# Fitting an antibody to a PadR regulator

How can one binder meet aromatic rings, charges of both signs and exposed backbone within a single site? That is the problem posed by this PadR N-terminal domain-containing transcription regulator from Lactobacillales. The binder is an antibody Fv, made of a heavy and a light variable domain.

Target sequence: MNNSQLLKGTLEGCVLAILNTKEVYGYELVYLLRQKGFNQVVGGTIYPLLQKLERQGCVTSIKRPSEDGPDRKYYTLTAKGQQQLAQFDKEWQTLTTIVADLLHTNQEEQE

Starting Fv: VH: QVQLQQSGTELVMPGASVKMSCKASGYSIKYYEMHWVKQRPGQGLEWIGSIYLEEDSISHNEKFKGKATLTVDESSSTAYMQLSSLTSEDSAVYFCSRYDPDEGFAEYWGQGTSVTVSS VL: DIVLTQSPAILSVSPGERVSFSCRASQNIINTLHWYQQRTNESPRLIIKYAKTLASGIPSRFSGSGSGTDFTLSINSVESEDIADYYCQQYYILPMTFGGGTKLELK

Predicted starting complex, target first:
Amino acid sequence: MNNSQLLKGTLEGCVLAILNTKEVYGYELVYLLRQKGFNQVVGGTIYPLLQKLERQGCVTSIKRPSEDGPDRKYYTLTAKGQQQLAQFDKEWQTLTTIVADLLHTNQEEQE
Amino acid sequence: QVQLQQSGTELVMPGASVKMSCKASGYSIKYYEMHWVKQRPGQGLEWIGSIYLEEDSISHNEKFKGKATLTVDESSSTAYMQLSSLTSEDSAVYFCSRYDPDEGFAEYWGQGTSVTVSS
Amino acid sequence: DIVLTQSPAILSVSPGERVSFSCRASQNIINTLHWYQQRTNESPRLIIKYAKTLASGIPSRFSGSGSGTDFTLSINSVESEDIADYYCQQYYILPMTFGGGTKLELK
């Protein structure tokens, strides 16, 4: 996923989806996204999204102490965040249906 | 209090290797990314790569894959970069810098290690 | 790779003048753009993080603006200590890249 506009449009939904399953810290999100195939993602990819989501009330964060490392901010999804995820899921299904239909039309014309 | 102290100037022959160090103090080297940056005389900054011990992660600029090898010795709190098969193009100042893996900017830089490859 | 294009290559100004440095990214990087100052024979020094936020210890005459692809560093009244090279840098996605730099000099 190398197109920055497409990455921006889908990455927020992916972050909400991960947070819907567990509490994570910033680089843990990076790790999980890279495991799914977002190979170019780094902390600077995710940090602006998390700040935006926290400003909007879609996530909350707490600092937790570490045994011998820095304290880390852990993020969790709020009820508003769950509503945002549900809306993204709905919009994504609509978009993918439209795009798939148009691509299928192209295949039929070429056959 | 955070300091990055780099090893001294290297004068080396073409075809040789050089290994330079970046000693970190004032923090635990395990929990931050250590980056390396090249600057040729009168030129701009070029990213070489990074190493992050906590996630066992190494990233390279493709231009430096095979040229630069990055390691960290946690017990001595020291990052290393080895440059192999040196040519005159490798003559430069090399900086180490510490990046927060969550925020991704470099507030702390080493003083630089000058490498000169004799012709 | 994200290409950062800095312009102009050289800025010549008199002390007290306002100056602006331009950095254009080849892709949308939101606000993940940082500015560094490098004086002759020194290490780079962080001036601005995330397009607009002053780094610790940086004089208030420095400011940053922009988002997406177009970014500006400004000095509202240049002082002699500001003579340096200035670099923009992105770490929005791998690989990390720097702009080519802008040299600030006095007339």

All structures and binding outcomes here come from computation, not from measurement. Binder residues carry H: for the heavy chain or L: for the light chain and are numbered sequentially along each, while unprefixed residues belong to the target. Each candidate is made from, and compared with, the best design so far, called the parent.

## The third heavy-chain loop

What does H:Pro101→Leu do?

The candidate is predicted to bind more tightly and becomes the parent. Proline rests against the target's Tyr27, whereas leucine meets Pro70. Elsewhere, H:Glu33 reaches Tyr27 and H:Ser57 reaches target Tyr31, while a hydrogen bond to the Tyr27 backbone and the light chain's hold on Ser4 are lost. The benefit may lie in this rearrangement more than in leucine itself.

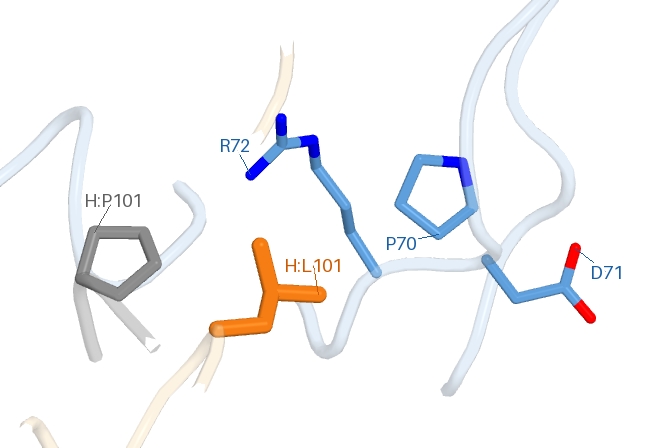
H:Pro101→Leu beside Pro70, Asp71 and Arg72, with the old binder laid onto the new pose, the old side chain gray, the new one orange and target residues blue. Throughout, dashed lines are the polar contacts of just the one model drawn; the text follows the consensus of the predictions, so the two can differ.

## The light-chain loops

How does L:Thr32→Asn fare?

Predicted binding is weaker, so the parent stays. Threonine hydrogen-bonds to the backbone of Gly44. Asparagine still touches that glycine but loses the bond, suggesting that the placement of the polar group matters.

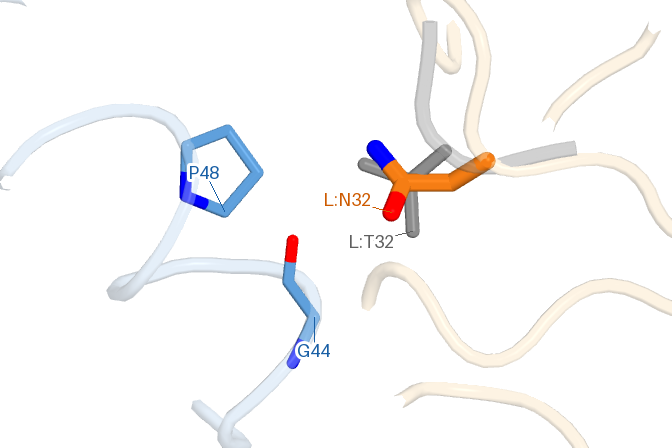
L:Thr32→Asn with the target's Gly44 and Pro48.

What follows from L:Gln27→Ser?

The prediction hardly moves, and the mutation is not kept. Glutamine only grazes Ser4 in the parent and serine finds no lasting partner, so there seems little to lose here.

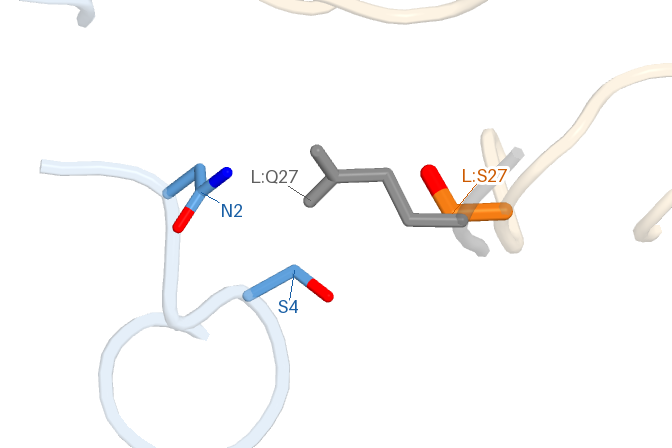
L:Gln27→Ser with the target's Asn2 and Ser4.

What happens with L:Leu94→Arg?

This candidate is predicted to bind more weakly and is set aside. Arginine preserves the backbone hydrogen bonds to Gln40 and the packing against Gln40 and Val42, and adds a bond to the Asn39 backbone. However, it brings a positive charge close to Arg34, and repulsion probably outweighs the added bond.

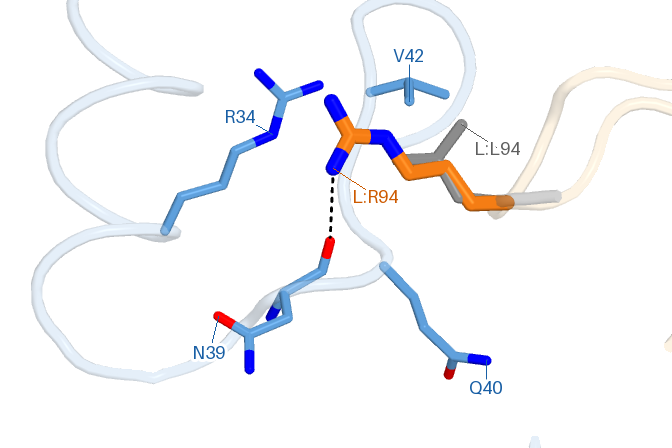
L:Leu94→Arg among Arg34, Asn39, Gln40 and Val42.

And L:Thr32→Ile?

It is predicted to bind far more weakly, so threonine remains. Isoleucine branches like threonine but has no hydroxyl, and it leaves Gly44 to lean on Pro48. Heavy-chain contacts shift too, with H:Leu101 losing Pro70. Both replacements for L:Thr32 give up the Gly44 hydrogen bond, a likely shared cause of their decline.

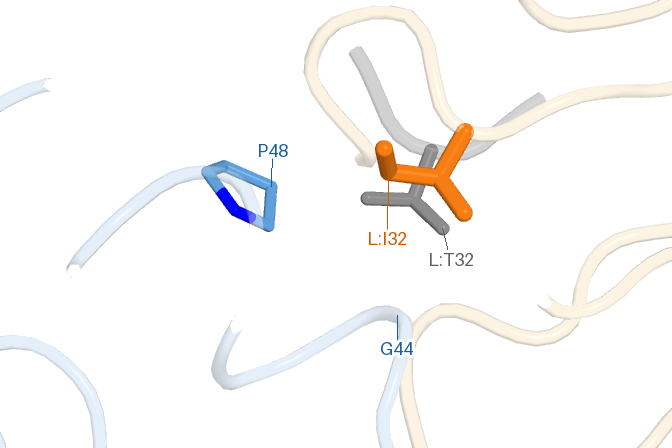
L:Thr32→Ile with the target's Gly44 and Pro48.

## The second heavy-chain loop and the target's tyrosines

What do H:Tyr52→Glu, H:Glu55→Tyr and L:Ile30→Val do together?

The combination is predicted to bind more tightly, and all three pass into the new parent. H:Glu55 lies against target Tyr31, but the tyrosine replacing it also reaches Tyr27 and hydrogen-bonds to Tyr25. H:Glu52 keeps its predecessor's contact with Tyr27 and gives up target Tyr31. The light-chain mutation trades a faint contact with Lys8 for an equally faint one with Pro48. Moving the aromatic ring along the heavy-chain loop plausibly suits the tyrosine cluster, though this candidate cannot apportion the credit.

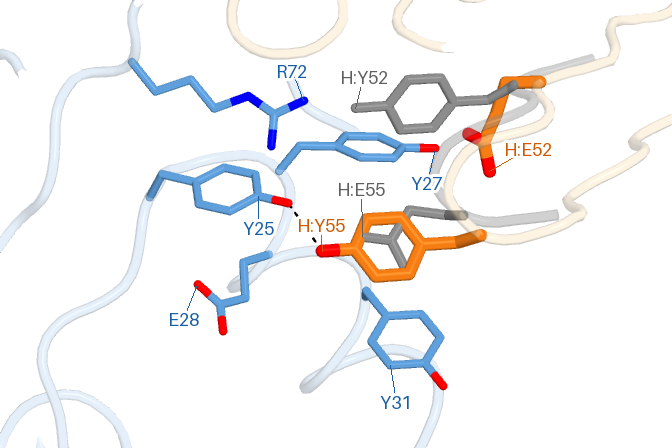
H:Glu55→Tyr and H:Tyr52→Glu with the target's Tyr25, Tyr27, Glu28, Tyr31 and Arg72.

What is the effect of H:Ser57→Leu?

Predicted binding tightens, and leucine is carried forward. The serine's hydrogen bond to Arg34 gives way to nonpolar contact with Tyr27, and covering that ring is a likely source of the gain. Other contacts adjust as well: H:Ser59 takes up Arg34, H:Glu33 meets Tyr27, H:Leu101 moves from Tyr27 to Pro70, and H:Asp102 loses a bond to the Tyr27 backbone.

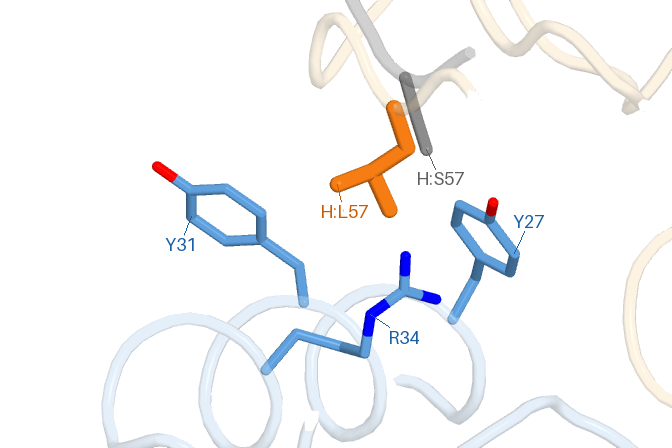
H:Ser57→Leu with the target's Tyr27, Tyr31 and Arg34.

How does H:Tyr55→Ser compare?

The serine version is predicted to bind more weakly and is dropped. Tyrosine nestles among target Tyr25, Tyr27 and Tyr31 and hydrogen-bonds to Tyr25, while serine merely brushes the latter two. This isolated change supports a role for the large ring, whose reach a short hydroxyl side chain cannot match.

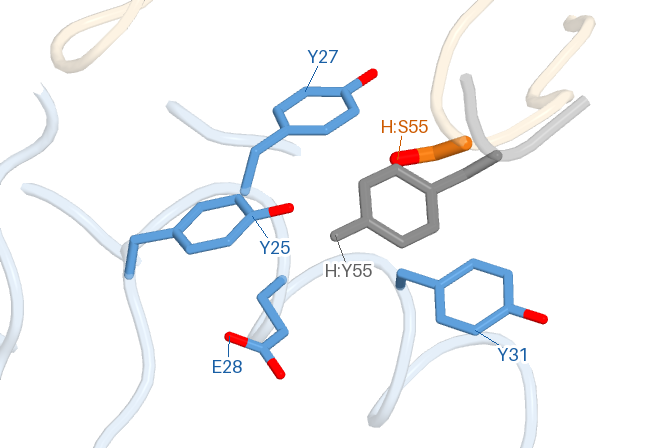
H:Tyr55→Ser with the target's Tyr25, Tyr27, Glu28 and Tyr31.

What about H:Ser59→Ala?

Predicted binding is about the same, and the parent is retained. Alanine loses the hydrogen bond to Arg34 and makes no stable contact in its place. That bond apparently adds little, perhaps because water can serve the arginine equally well.

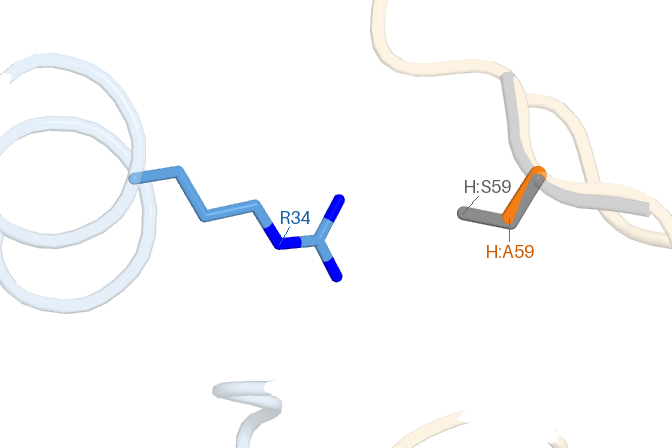
H:Ser59→Ala with the target's Arg34.

## The first heavy-chain loop and the wider interface

What comes of H:Tyr31→His?

The candidate is predicted to bind about as tightly as the parent, which keeps its tyrosine. Histidine likewise lies along Asp68, Gly69 and Pro70 and hydrogen-bonds to Asp68. Its extra bond to Arg72 brings no evident advantage. Either polar ring seems able to cover this target loop.

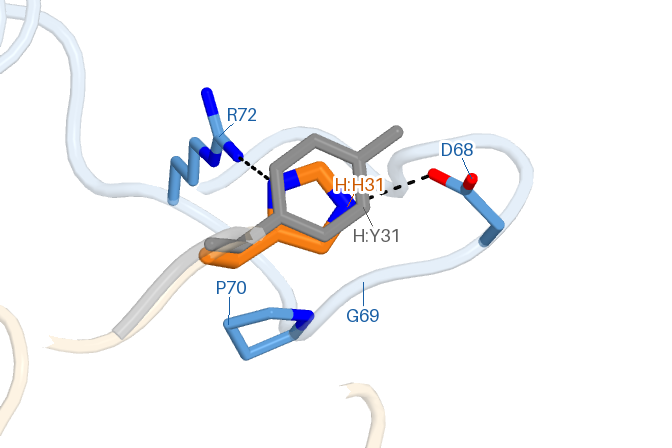
H:Tyr31→His beside Asp68, Gly69, Pro70 and Arg72.

And H:Tyr31→Leu?

Weaker binding is predicted, so leucine is not adopted. It touches Asp68 without a hydrogen bond and misses Gly69 and Pro70. H:Tyr32 and H:Leu101 also lose Pro70. Hydrophobic bulk appears to be a poor substitute for a flat ring with a polar group.

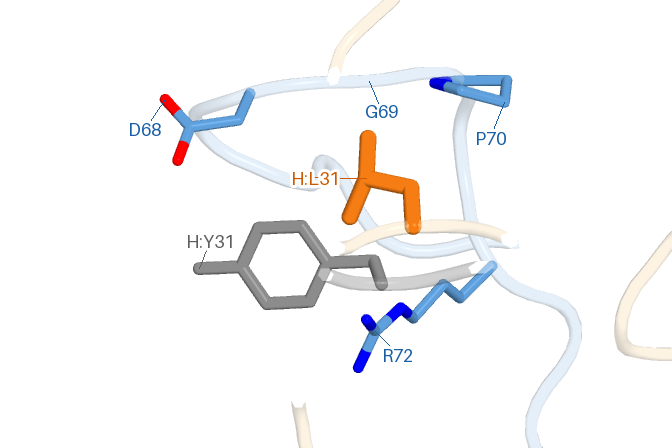
H:Tyr31→Leu beside Asp68, Gly69, Pro70 and Arg72.

What results from combining H:Tyr31→Asp, H:Leu57→Ser and L:Tyr50→Ala?

This candidate is predicted to bind far more weakly and is discarded. Aspartate forms a salt bridge with Arg72 and still touches Pro70, but releases Asp68 and Gly69. Serine scarcely reaches Tyr27, and alanine abandons Tyr47 and Pro48. New contacts from H:Asp102 to Gly44 and Tyr47 do not make up the difference. Lost packing across three patches is the probable cause, though each mutation's share is unknown.

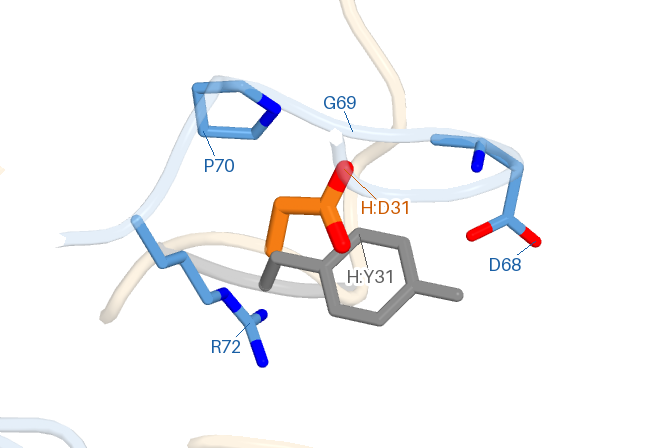
H:Tyr31→Asp beside Asp68, Gly69, Pro70 and Arg72.

How do H:Glu52→Arg, H:Leu57→Ile and L:Tyr91→Phe fare as a set?

They weaken predicted binding, and none is kept. Both heavy-chain positions still touch Tyr27, and phenylalanine still meets Val42. However, the new arginine sits near Arg72, and L:Tyr92 loses its backbone-to-backbone bond with Thr45. Repulsion and the missing bond are both plausible causes, and no single mutation can be blamed.

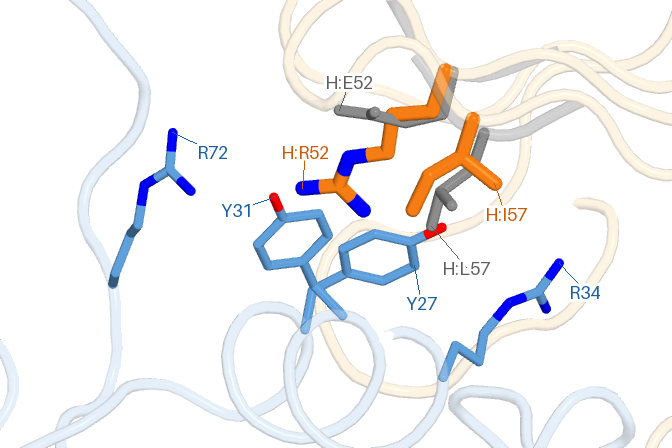
H:Leu57→Ile and H:Glu52→Arg with the target's Tyr27, Tyr31, Arg34 and Arg72.

What about H:Tyr31→Thr with H:Leu57→Asn and L:Asn31→Asp?

The resulting Fv is predicted to bind more weakly, leaving the parent in place. Threonine retains only Gly69 from the tyrosine's footprint, although H:Ser28 picks up Asp68. H:Asn57 hydrogen-bonds to Tyr27 in place of the leucine's packing, and the light-chain position stays at the fringe of Pro48. Reduced coverage by the heavy chain may explain the result, but the three effects are not separated.

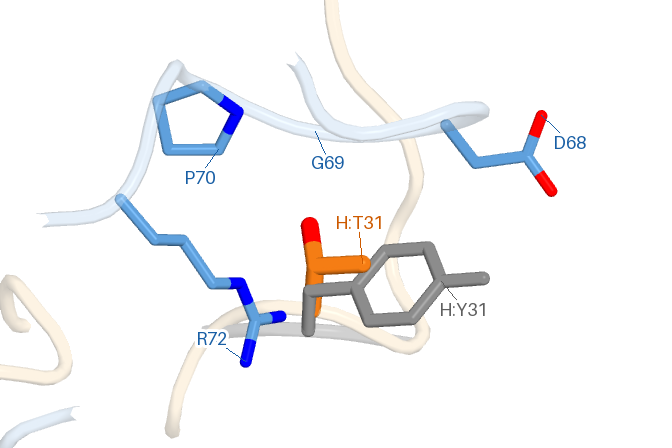
H:Tyr31→Thr beside Asp68, Gly69, Pro70 and Arg72.

## The third loop of each chain

What does L:Tyr91→Asp do?

Binding is predicted to weaken, so tyrosine stays. Its ring rests on Val42, whereas aspartate only skims Val42, Gly44 and Thr45. Next door, L:Tyr92 loses its bond to the Thr45 backbone, while new light-chain contacts appear at Ser4 and Leu7. A short, charged side chain is probably ill suited to covering valine.

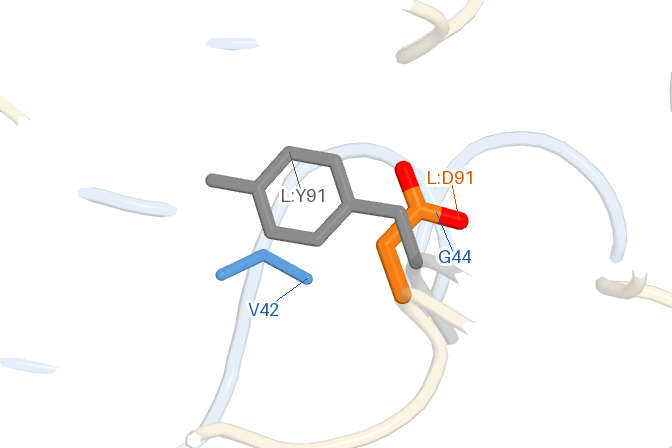
L:Tyr91→Asp with the target's Val42 and Gly44.

What happens when H:Leu101→Pro restores the starting residue?

Predicted binding is essentially unchanged, and the parent keeps leucine. Both residues now touch Pro70. The earlier advantage of leucine therefore seems to depend on its surroundings, since proline reaches the same partner in this altered interface.

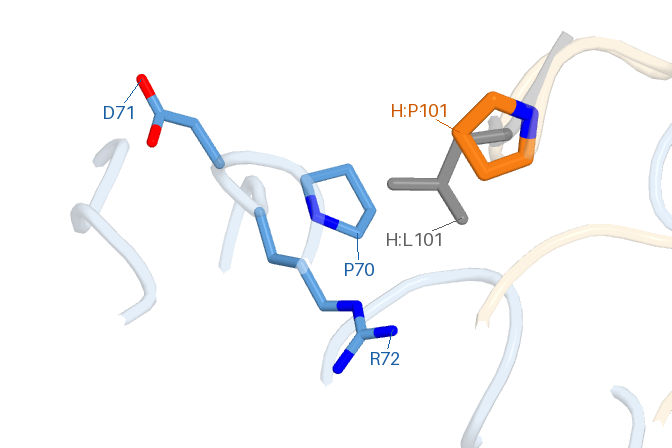
H:Leu101→Pro beside Pro70, Asp71 and Arg72.

## The whole interface

The best design is the parent established by H:Ser57→Leu, which also carries H:Pro101→Leu, H:Tyr52→Glu, H:Glu55→Tyr and L:Ile30→Val. It is predicted to bind far more tightly than the starting Fv, and its interface is modelled with confidence.

Final Fv: VH: QVQLQQSGTELVMPGASVKMSCKASGYSIKYYEMHWVKQRPGQGLEWIGSIELEYDLISHNEKFKGKATLTVDESSSTAYMQLSSLTSEDSAVYFCSRYDLDEGFAEYWGQGTSVTVSS VL: DIVLTQSPAILSVSPGERVSFSCRASQNIVNTLHWYQQRTNESPRLIIKYAKTLASGIPSRFSGSGSGTDFTLSINSVESEDIADYYCQQYYILPMTFGGGTKLELK

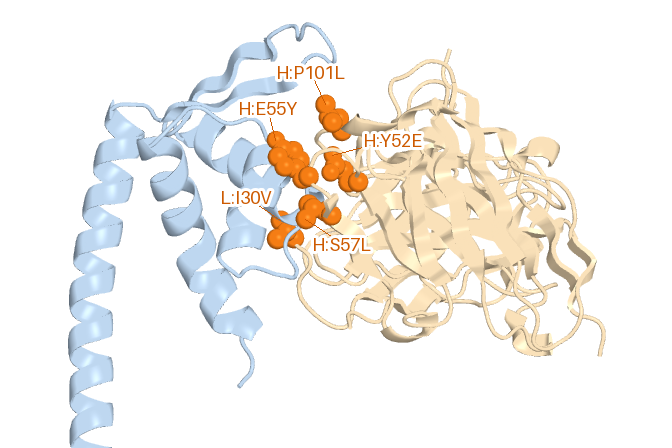
The final complex, with the target pale blue, the binder pale orange and side chains that differ from the start as orange spheres.

On the heavy chain, the predictions favor covering the target's tyrosine cluster with an aromatic ring at H:55 and a nonpolar side chain such as leucine at H:57. Along Asp68 to Pro70, they favor a hydrogen-bonding ring at H:31, either tyrosine or histidine. H:Glu54 pairs with Arg72 and H:Glu103 bonds to Tyr47, although neither is tested by mutation.

On the light chain, they favor threonine at L:32 for the Gly44 backbone and a ring at L:91 against Val42, with the backbones of L:Tyr92 and L:Leu94 bonded to Thr45 and Gln40. L:Tyr50 covers Tyr47 and Pro48 and is probably worth keeping, though it is changed only in combination. L:27, H:59 and, in the final setting, H:101 tolerate the replacements tried.

The predictions argue against placing positive charge near Arg34 or Arg72, and against trading broad packing for a small polar side chain, even one that gains a hydrogen bond or salt bridge.